Mutating a minibinder against an MGMT family protein

Our target was an MGMT family protein from Glycomycetaceae: MQEHEWSEQVEEVLNRLPEGTWTSYGELAELVGTGPRQVARFLAQGYGVANAFRVLRSNGTVSDGFRWSNPTYPDVHDALRCAGIRLSTNRVADSAQRLDAEELRELLKPDFEAHS

Our starting binder had 73 residues: NDAEFVRQFMIKRLRNRMKKAIKASSRRGGISARESRRLRDEVERMSDRDFLSYARRVPSFRDFHSSDLAALA

This is the structural model for those sequences.
């Protein structure tokens, strides 16, 4: 298996994030069976993963290492608000909007994908 | 229909979180294990409309999830 055998699951679940939700490096790591640093490294390498900016530290703050792969967005906090995520005056994302690993796994189930 | 899928996902999420809160209340001694099981089963069987009405009446749950509940009105 490739070094990033879990990367397809990370890409798929982030592509399916409902508006107004975010998750953390730790929750993604739990979902796919790796460490938070490995997830952060994968996202930082600029693979163009959809919604990568919606992966935050577990306390709701943007990682110090976050960088846009596309310079179109000047402020990640504005992008988070446009995605329906509420931020406090201290730019902390609302924890009620955070999906945990169990909730992320629900996004990968065929029932969610197959509904019409 | 993306909007309907999102709505169903969010309601299921809140329903599961309510069941977890009911179970936590039982472990804290707020209700018996039998009553916790009855309430969790009832929450599972409620219609979406009845569940959202119920969730809005549970103070700590309502306060924590207020924006989600408003969006699902």

The site joined a target loop, Pro18 to Thr21, with a stretch of helix and loop from Asp94 to Leu107, along with Arg86 and Phe112. It offered nonpolar surface at Pro18 and Leu99, and an acidic cluster at Asp100, Glu102 and Glu103. The binder met it with helices 1 and 4.

All structures and outcomes here came from computed predictions, and no affinity was measured. Each step mutated the best binder so far, which I call the template.

Step 1. Changing arginine 13 to tyrosine and serine 67 to aspartate made the binder inferior to the template in predicted binding. Arg13, on helix 1, had hydrogen-bonded to the target backbone at Ala96 and Arg98, lain against Leu99 and formed a salt bridge with Glu103. Ser67, on helix 4, had touched target Arg86. The variant could not be placed reliably, and neither mutation could be blamed alone.

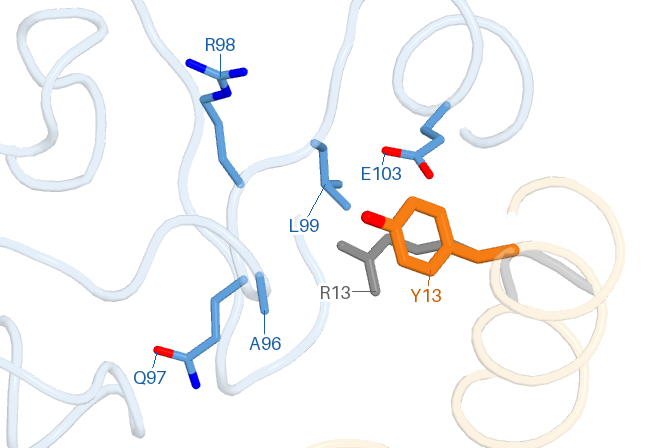
Arginine 13 to tyrosine, overlaid on the template's pose near target Ala96, Arg98 and Glu103, with the old side chain gray, the new one orange and target residues blue. Throughout, dashed lines are the polar contacts of just the one model drawn; the text goes by what most predictions agree on, which may be fewer bonds.

Step 2. With arginine 17 changed to glutamate, the binder was expected to bind less strongly. Arg17, one turn along from Arg13, had reached the target's Arg98 backbone and paired with Glu103. No dependable pose emerged, plausibly because a negative charge now faced an acidic surface.

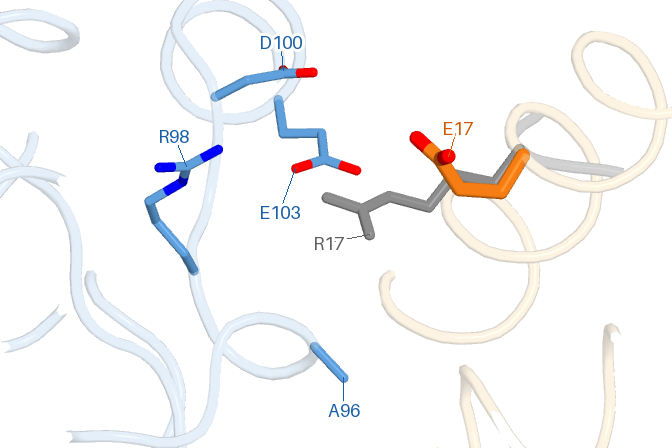
Arginine 17 to glutamate, overlaid on the template's pose near target Arg98, Asp100 and Glu103.

Step 3. Mutating arginine 13 to glutamate and aspartate 68 to tyrosine compromised predicted affinity. Asp68, on helix 4, had only grazed target Ala96 and Gln97, so I suspected position 13, where glutamate could replace neither arginine's hydrogen-bond donors nor its charge. The new contacts were uncertain.

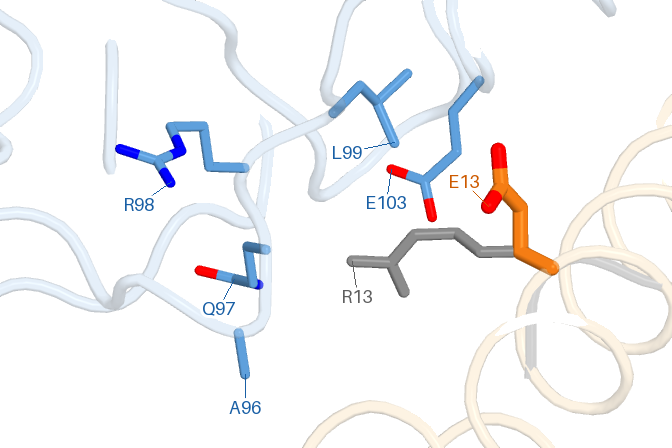
Arginine 13 to glutamate, overlaid on the template's pose near target Ala96, Arg98 and Glu103.

Step 4. In modelled binding, arginine 17 to glutamine with aspartate 68 to isoleucine left the binder below the template. Glutamine kept the ability to hydrogen-bond but had no charge for target Glu103. That may have mattered, though the pose was unresolved and the isoleucine could have contributed.

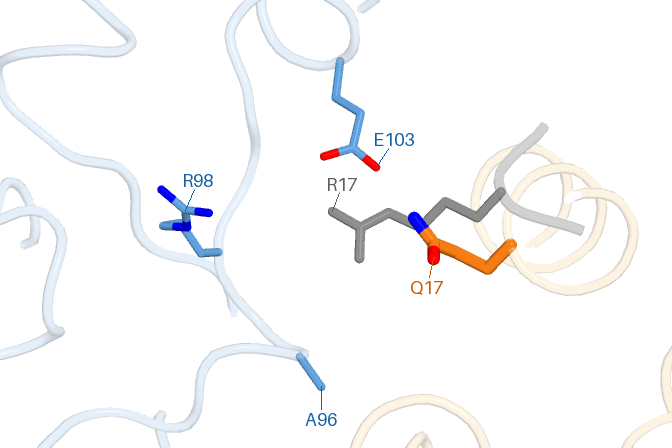
Arginine 17 to glutamine, with target Ala96, Arg98 and Glu103.

Step 5. After lysine 12 went to arginine and arginine 17 to alanine, the binder was predicted to hold the target less tightly. Lys12, on helix 1, had paired with target Glu106, and arginine preserved its charge. The model settled on no clear pose, but stripping position 17 of its reach and charge seemed the likelier cause.

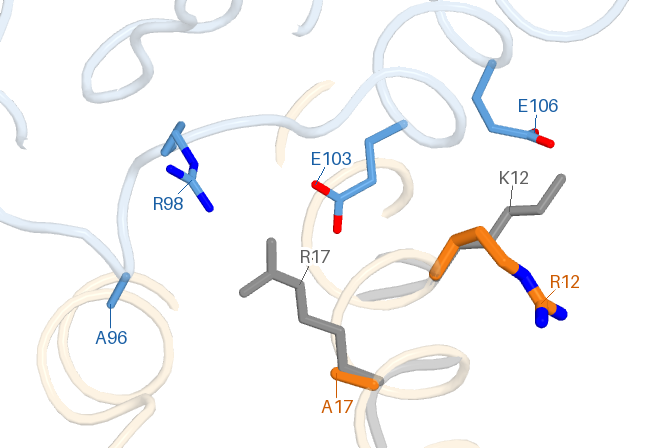
Arginine 17 to alanine and lysine 12 to arginine, overlaid on the template's pose near target Arg98, Glu103 and Glu106.

Step 6. Mutating methionine 10 to tryptophan and lysine 20 to arginine greatly boosted predicted affinity. On helix 1, Met10 had scarcely reached target Thr21, whereas Trp10, with its broad ring and NH donor, lay against Thr21 and Gln97 and hydrogen-bonded to the Glu19 backbone. Arg20 kept lysine's salt bridge to target Glu102 and added Asp100. Elsewhere, binder Arg17 gained target Asp100, and binder Phe9 traded target Leu107 for Thr21, while binder Val6 and Lys12 let go of target Pro18 and Glu106, respectively. The credit could not be divided, and both mutations entered the template.

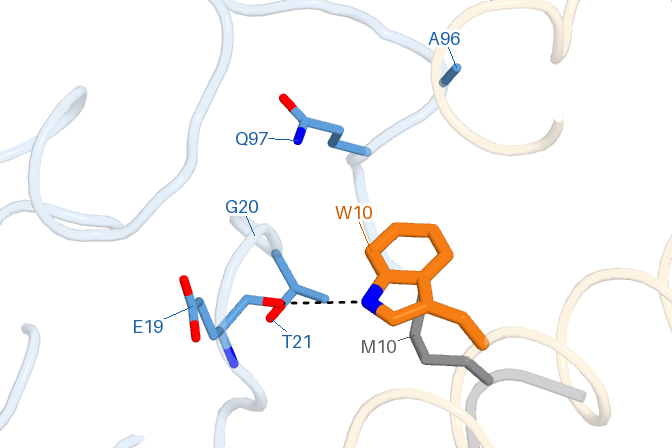
Methionine 10 to tryptophan, with target Glu19, Thr21 and Gln97.

Step 7. Changing phenylalanine 64 to leucine made the binder far inferior to the template in computed binding. The ring, on helix 4, had rested on target Ser95 and Ala96. Leucine gave no trustworthy pose, suggesting that a smaller nonpolar group could not replace that flat surface.

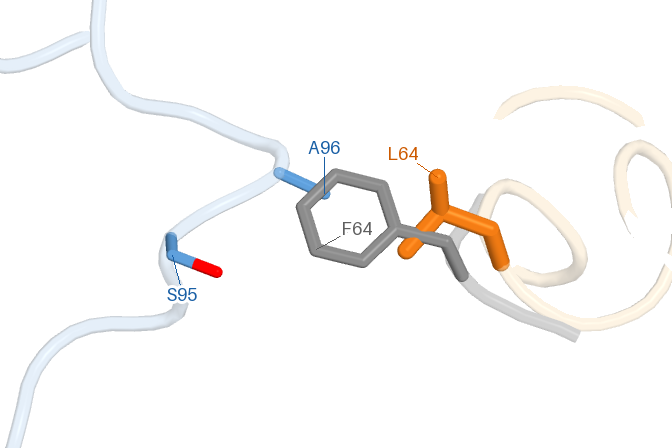
Phenylalanine 64 to leucine, with target Ser95 and Ala96.

Step 8. With aspartate 68 changed to glutamate, the binder was expected to bind less strongly. In this template Asp68 formed a salt bridge with target Arg86, and the longer glutamate kept it. However, binder Arg17 lost its bridge to target Asp100, perhaps because the extra length shifted the fit.

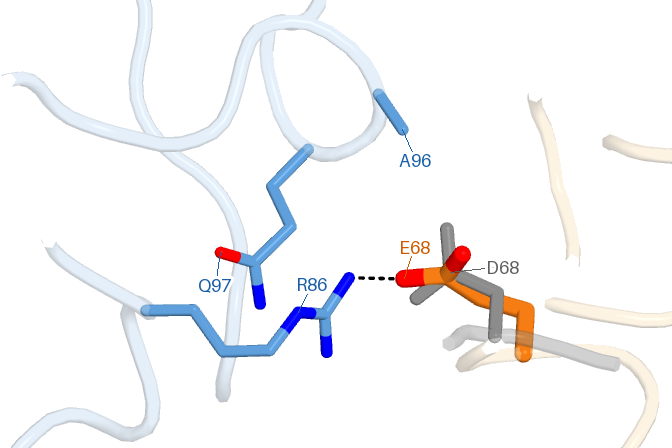
Aspartate 68 to glutamate, with target Arg86, Ala96 and Gln97.

Step 9. Mutating glutamate 44 to glutamine and serine 67 to phenylalanine raised predicted affinity. Position 44, on helix 2, made no lasting target contact in either form. Phe67 lay against target Arg86 as serine had, presumably offering it more surface, although this effect was not isolated. Both mutations were carried forward.

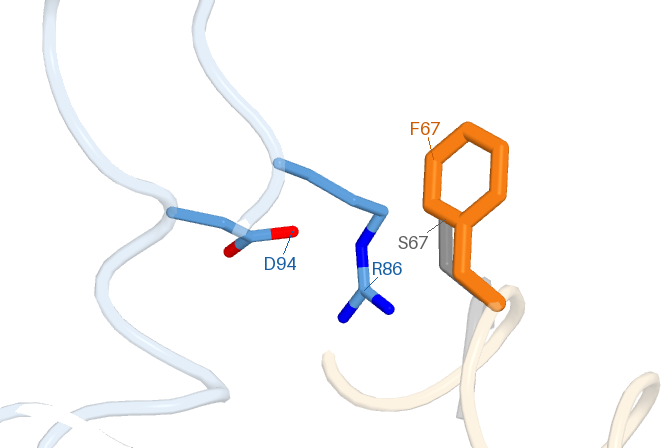
Serine 67 to phenylalanine, with target Arg86 and Asp94.

Step 10. In predicted binding, phenylalanine 61 to isoleucine put the binder far below the template. Phe61, on helix 4, had no consistent target contact, and the variant's placement was uncertain, so contacts did not explain this. The ring may have supported the binder's own fold.

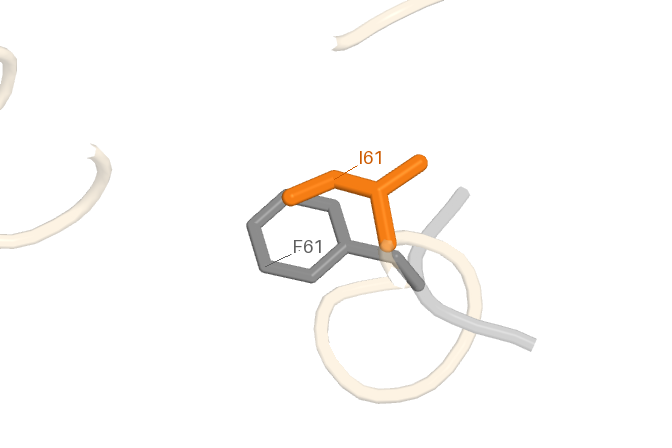
Phenylalanine 61 to isoleucine, with no target residue close enough to draw.

Step 11. Once arginine 13 went to tryptophan and arginine 20 to tyrosine, the binder was predicted to bind much less strongly. Arg13 had paired with target Glu103, and Arg20 with target Asp100 and Glu102. No reliable complex emerged, and bulky, neutral rings probably suited this acidic patch poorly.

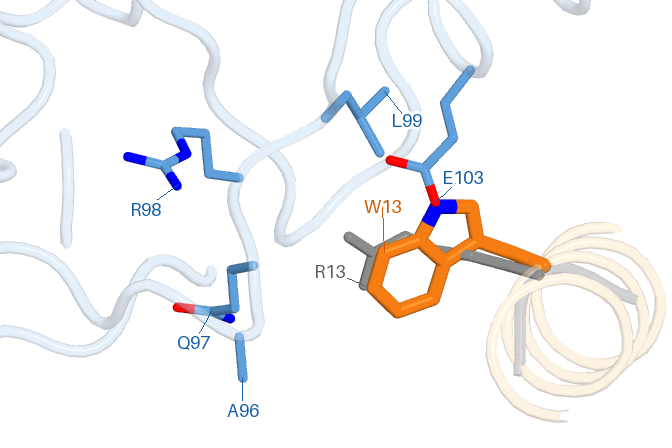
Arginine 13 to tryptophan, overlaid on the template's pose near target Ala96, Arg98 and Glu103.

Step 12. Mutating serine 26 to alanine and phenylalanine 64 to methionine severely compromised computed affinity. Ser26, on helix 1, had not steadily touched the target, and the new pose was unresolved. Given step 7, I suspected the loss of the ring against target Ser95 and Ala96.

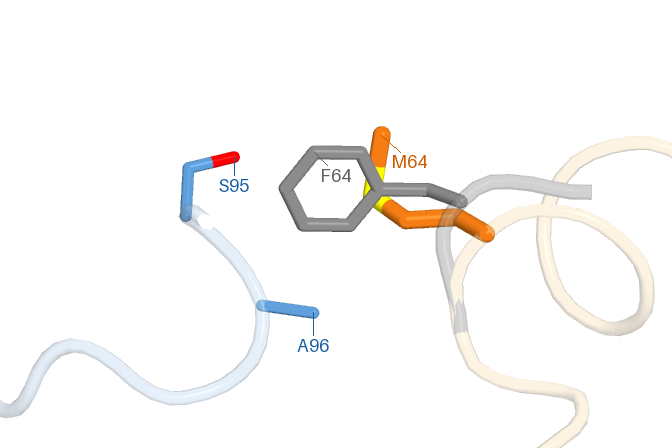
Phenylalanine 64 to methionine, with target Ser95 and Ala96.

Step 13. Changing arginine 17 to tyrosine and arginine 20 to histidine left modelled binding far poorer than the template's. Between them, these arginines had engaged target Asp100, Glu102 and Glu103. Their largely uncharged replacements presumably could not do so, and the model found no convincing placement.

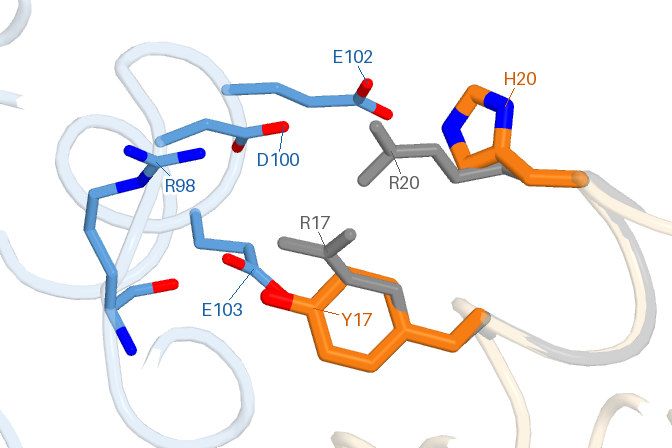
Arginine 17 to tyrosine and arginine 20 to histidine, overlaid on the template's pose near target Asp100, Glu102 and Glu103.

Step 14. With phenylalanine 9 changed to glycine, the binder was expected to bind far more weakly. Phe9 had covered target Pro18, Thr21 and Leu99. Glycine removed that side chain and may also have loosened helix 1, and no pose could be trusted.

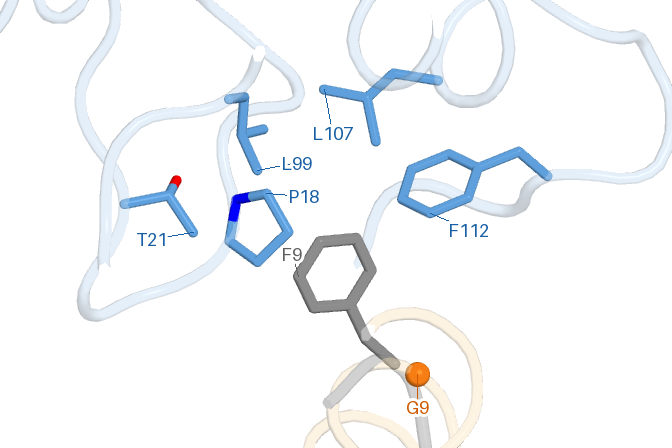
Phenylalanine 9 to glycine, overlaid on the template's pose near target Pro18, Thr21 and Leu99.

Step 15. Mutating arginine 20 to lysine and phenylalanine 67 to leucine lowered predicted affinity. Lys20 still paired with target Asp100 and Glu102, and Leu67 still touched target Arg86. The unchanged partners did not explain the loss, though the broader, flatter originals may have fitted more closely.

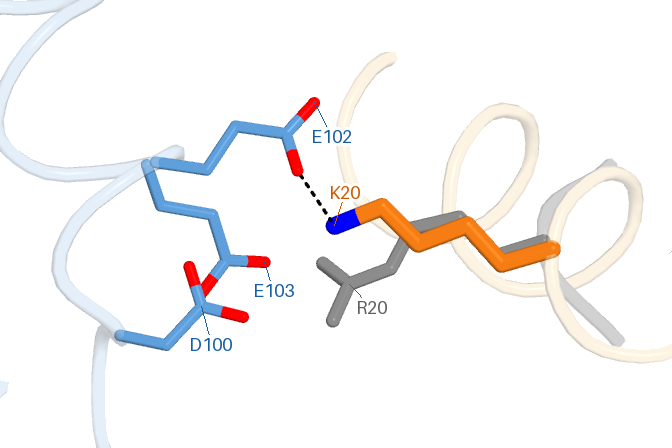
Arginine 20 to lysine, with target Asp100, Glu102 and Glu103.

Step 16. Changing phenylalanine 9 to tyrosine made the binder superior to the template in predicted binding. The ring stayed on target Pro18 but exchanged Thr21 and Leu99 for Phe112, while binder Val6 gained contact with target Glu19. The added hydroxyl perhaps favored a different seating of the ring. Tyr9 joined the template.

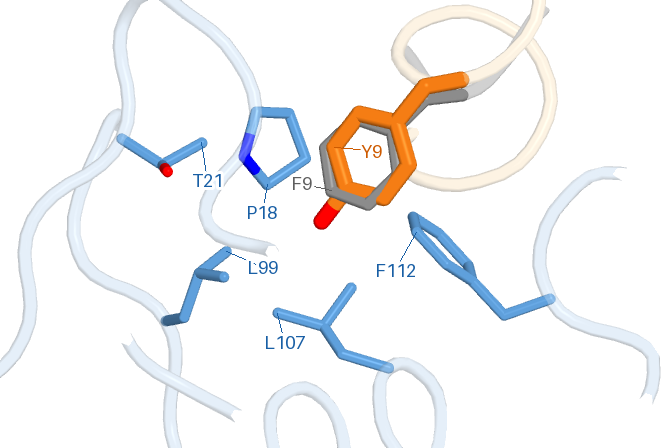
Phenylalanine 9 to tyrosine, with target Pro18, Thr21, Leu99 and Phe112.

Step 17. With arginine 17 changed to asparagine, the binder was predicted to bind much less strongly. Arg17 had bridged to target Asp100 and Glu103, and the short, neutral amide yielded no dependable pose. Like the other replacements here, it pointed to a need for a long, positive side chain.

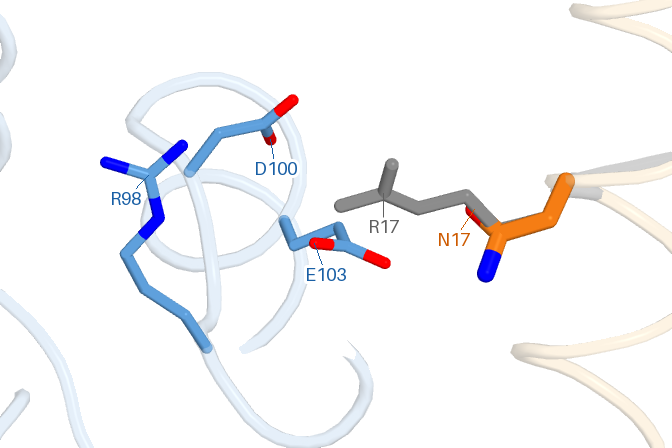
Arginine 17 to asparagine, overlaid on the template's pose near target Arg98, Asp100 and Glu103.

Step 18. The arginine 13 to lysine mutation sharply reduced predicted affinity. Lysine retained a charge suited to target Glu103, yet could not be positioned with confidence. I inferred that arginine's branched head also mattered, for its hydrogen bonds to the target backbone at Ala96 and Arg98.

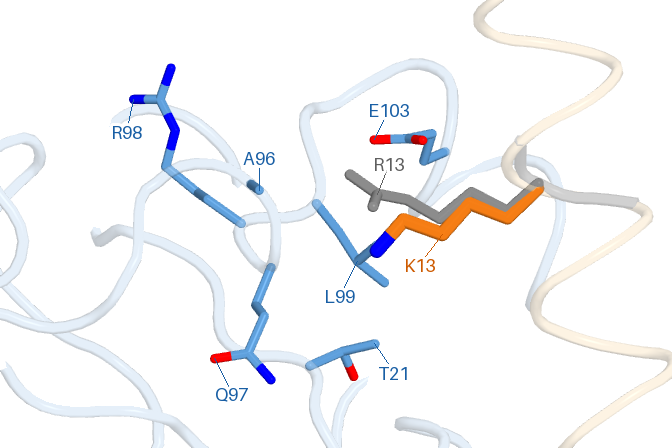
Arginine 13 to lysine, overlaid on the template's pose near target Ala96, Arg98 and Glu103.

The best design came from step 16 and was predicted to bind far better than the start, with a confidently modelled interface. It carried Tyr9, Trp10, Arg20, Gln44 and Phe67: NDAEFVRQYWIKRLRNRMKRAIKASSRRGGISARESRRLRDEVQRMSDRDFLSYARRVPSFRDFHSFDLAALA

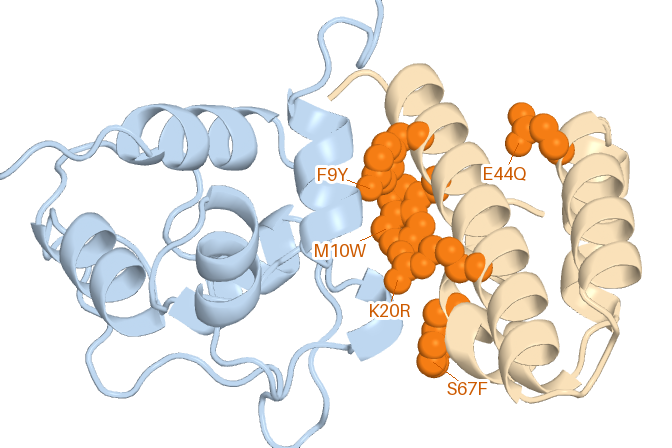
The final complex, with the target pale blue, the binder pale orange and side chains that differ from the start as orange spheres.

So what did this target want? On binder helix 1, the predictions favored arginines at 13, 17 and 20 facing the target's acidic cluster, with Arg13 also holding its backbone. They favored aromatics nearby: Tyr9 against target Pro18 and Phe112, and Trp10 against target Glu19, Thr21 and Gln97. Binder Phe5 and Val6 added packing but were never varied. On helix 4, the preference was for Phe64 against target Ser95 and Ala96, and for Phe67 and the short, acidic Asp68 beside target Arg86.

The predictions argued against neutral or acidic replacements for those arginines, against even lysine at 13, and against removing the rings at binder positions 9, 61 and 64, although Phe61 made no steady contact with the target.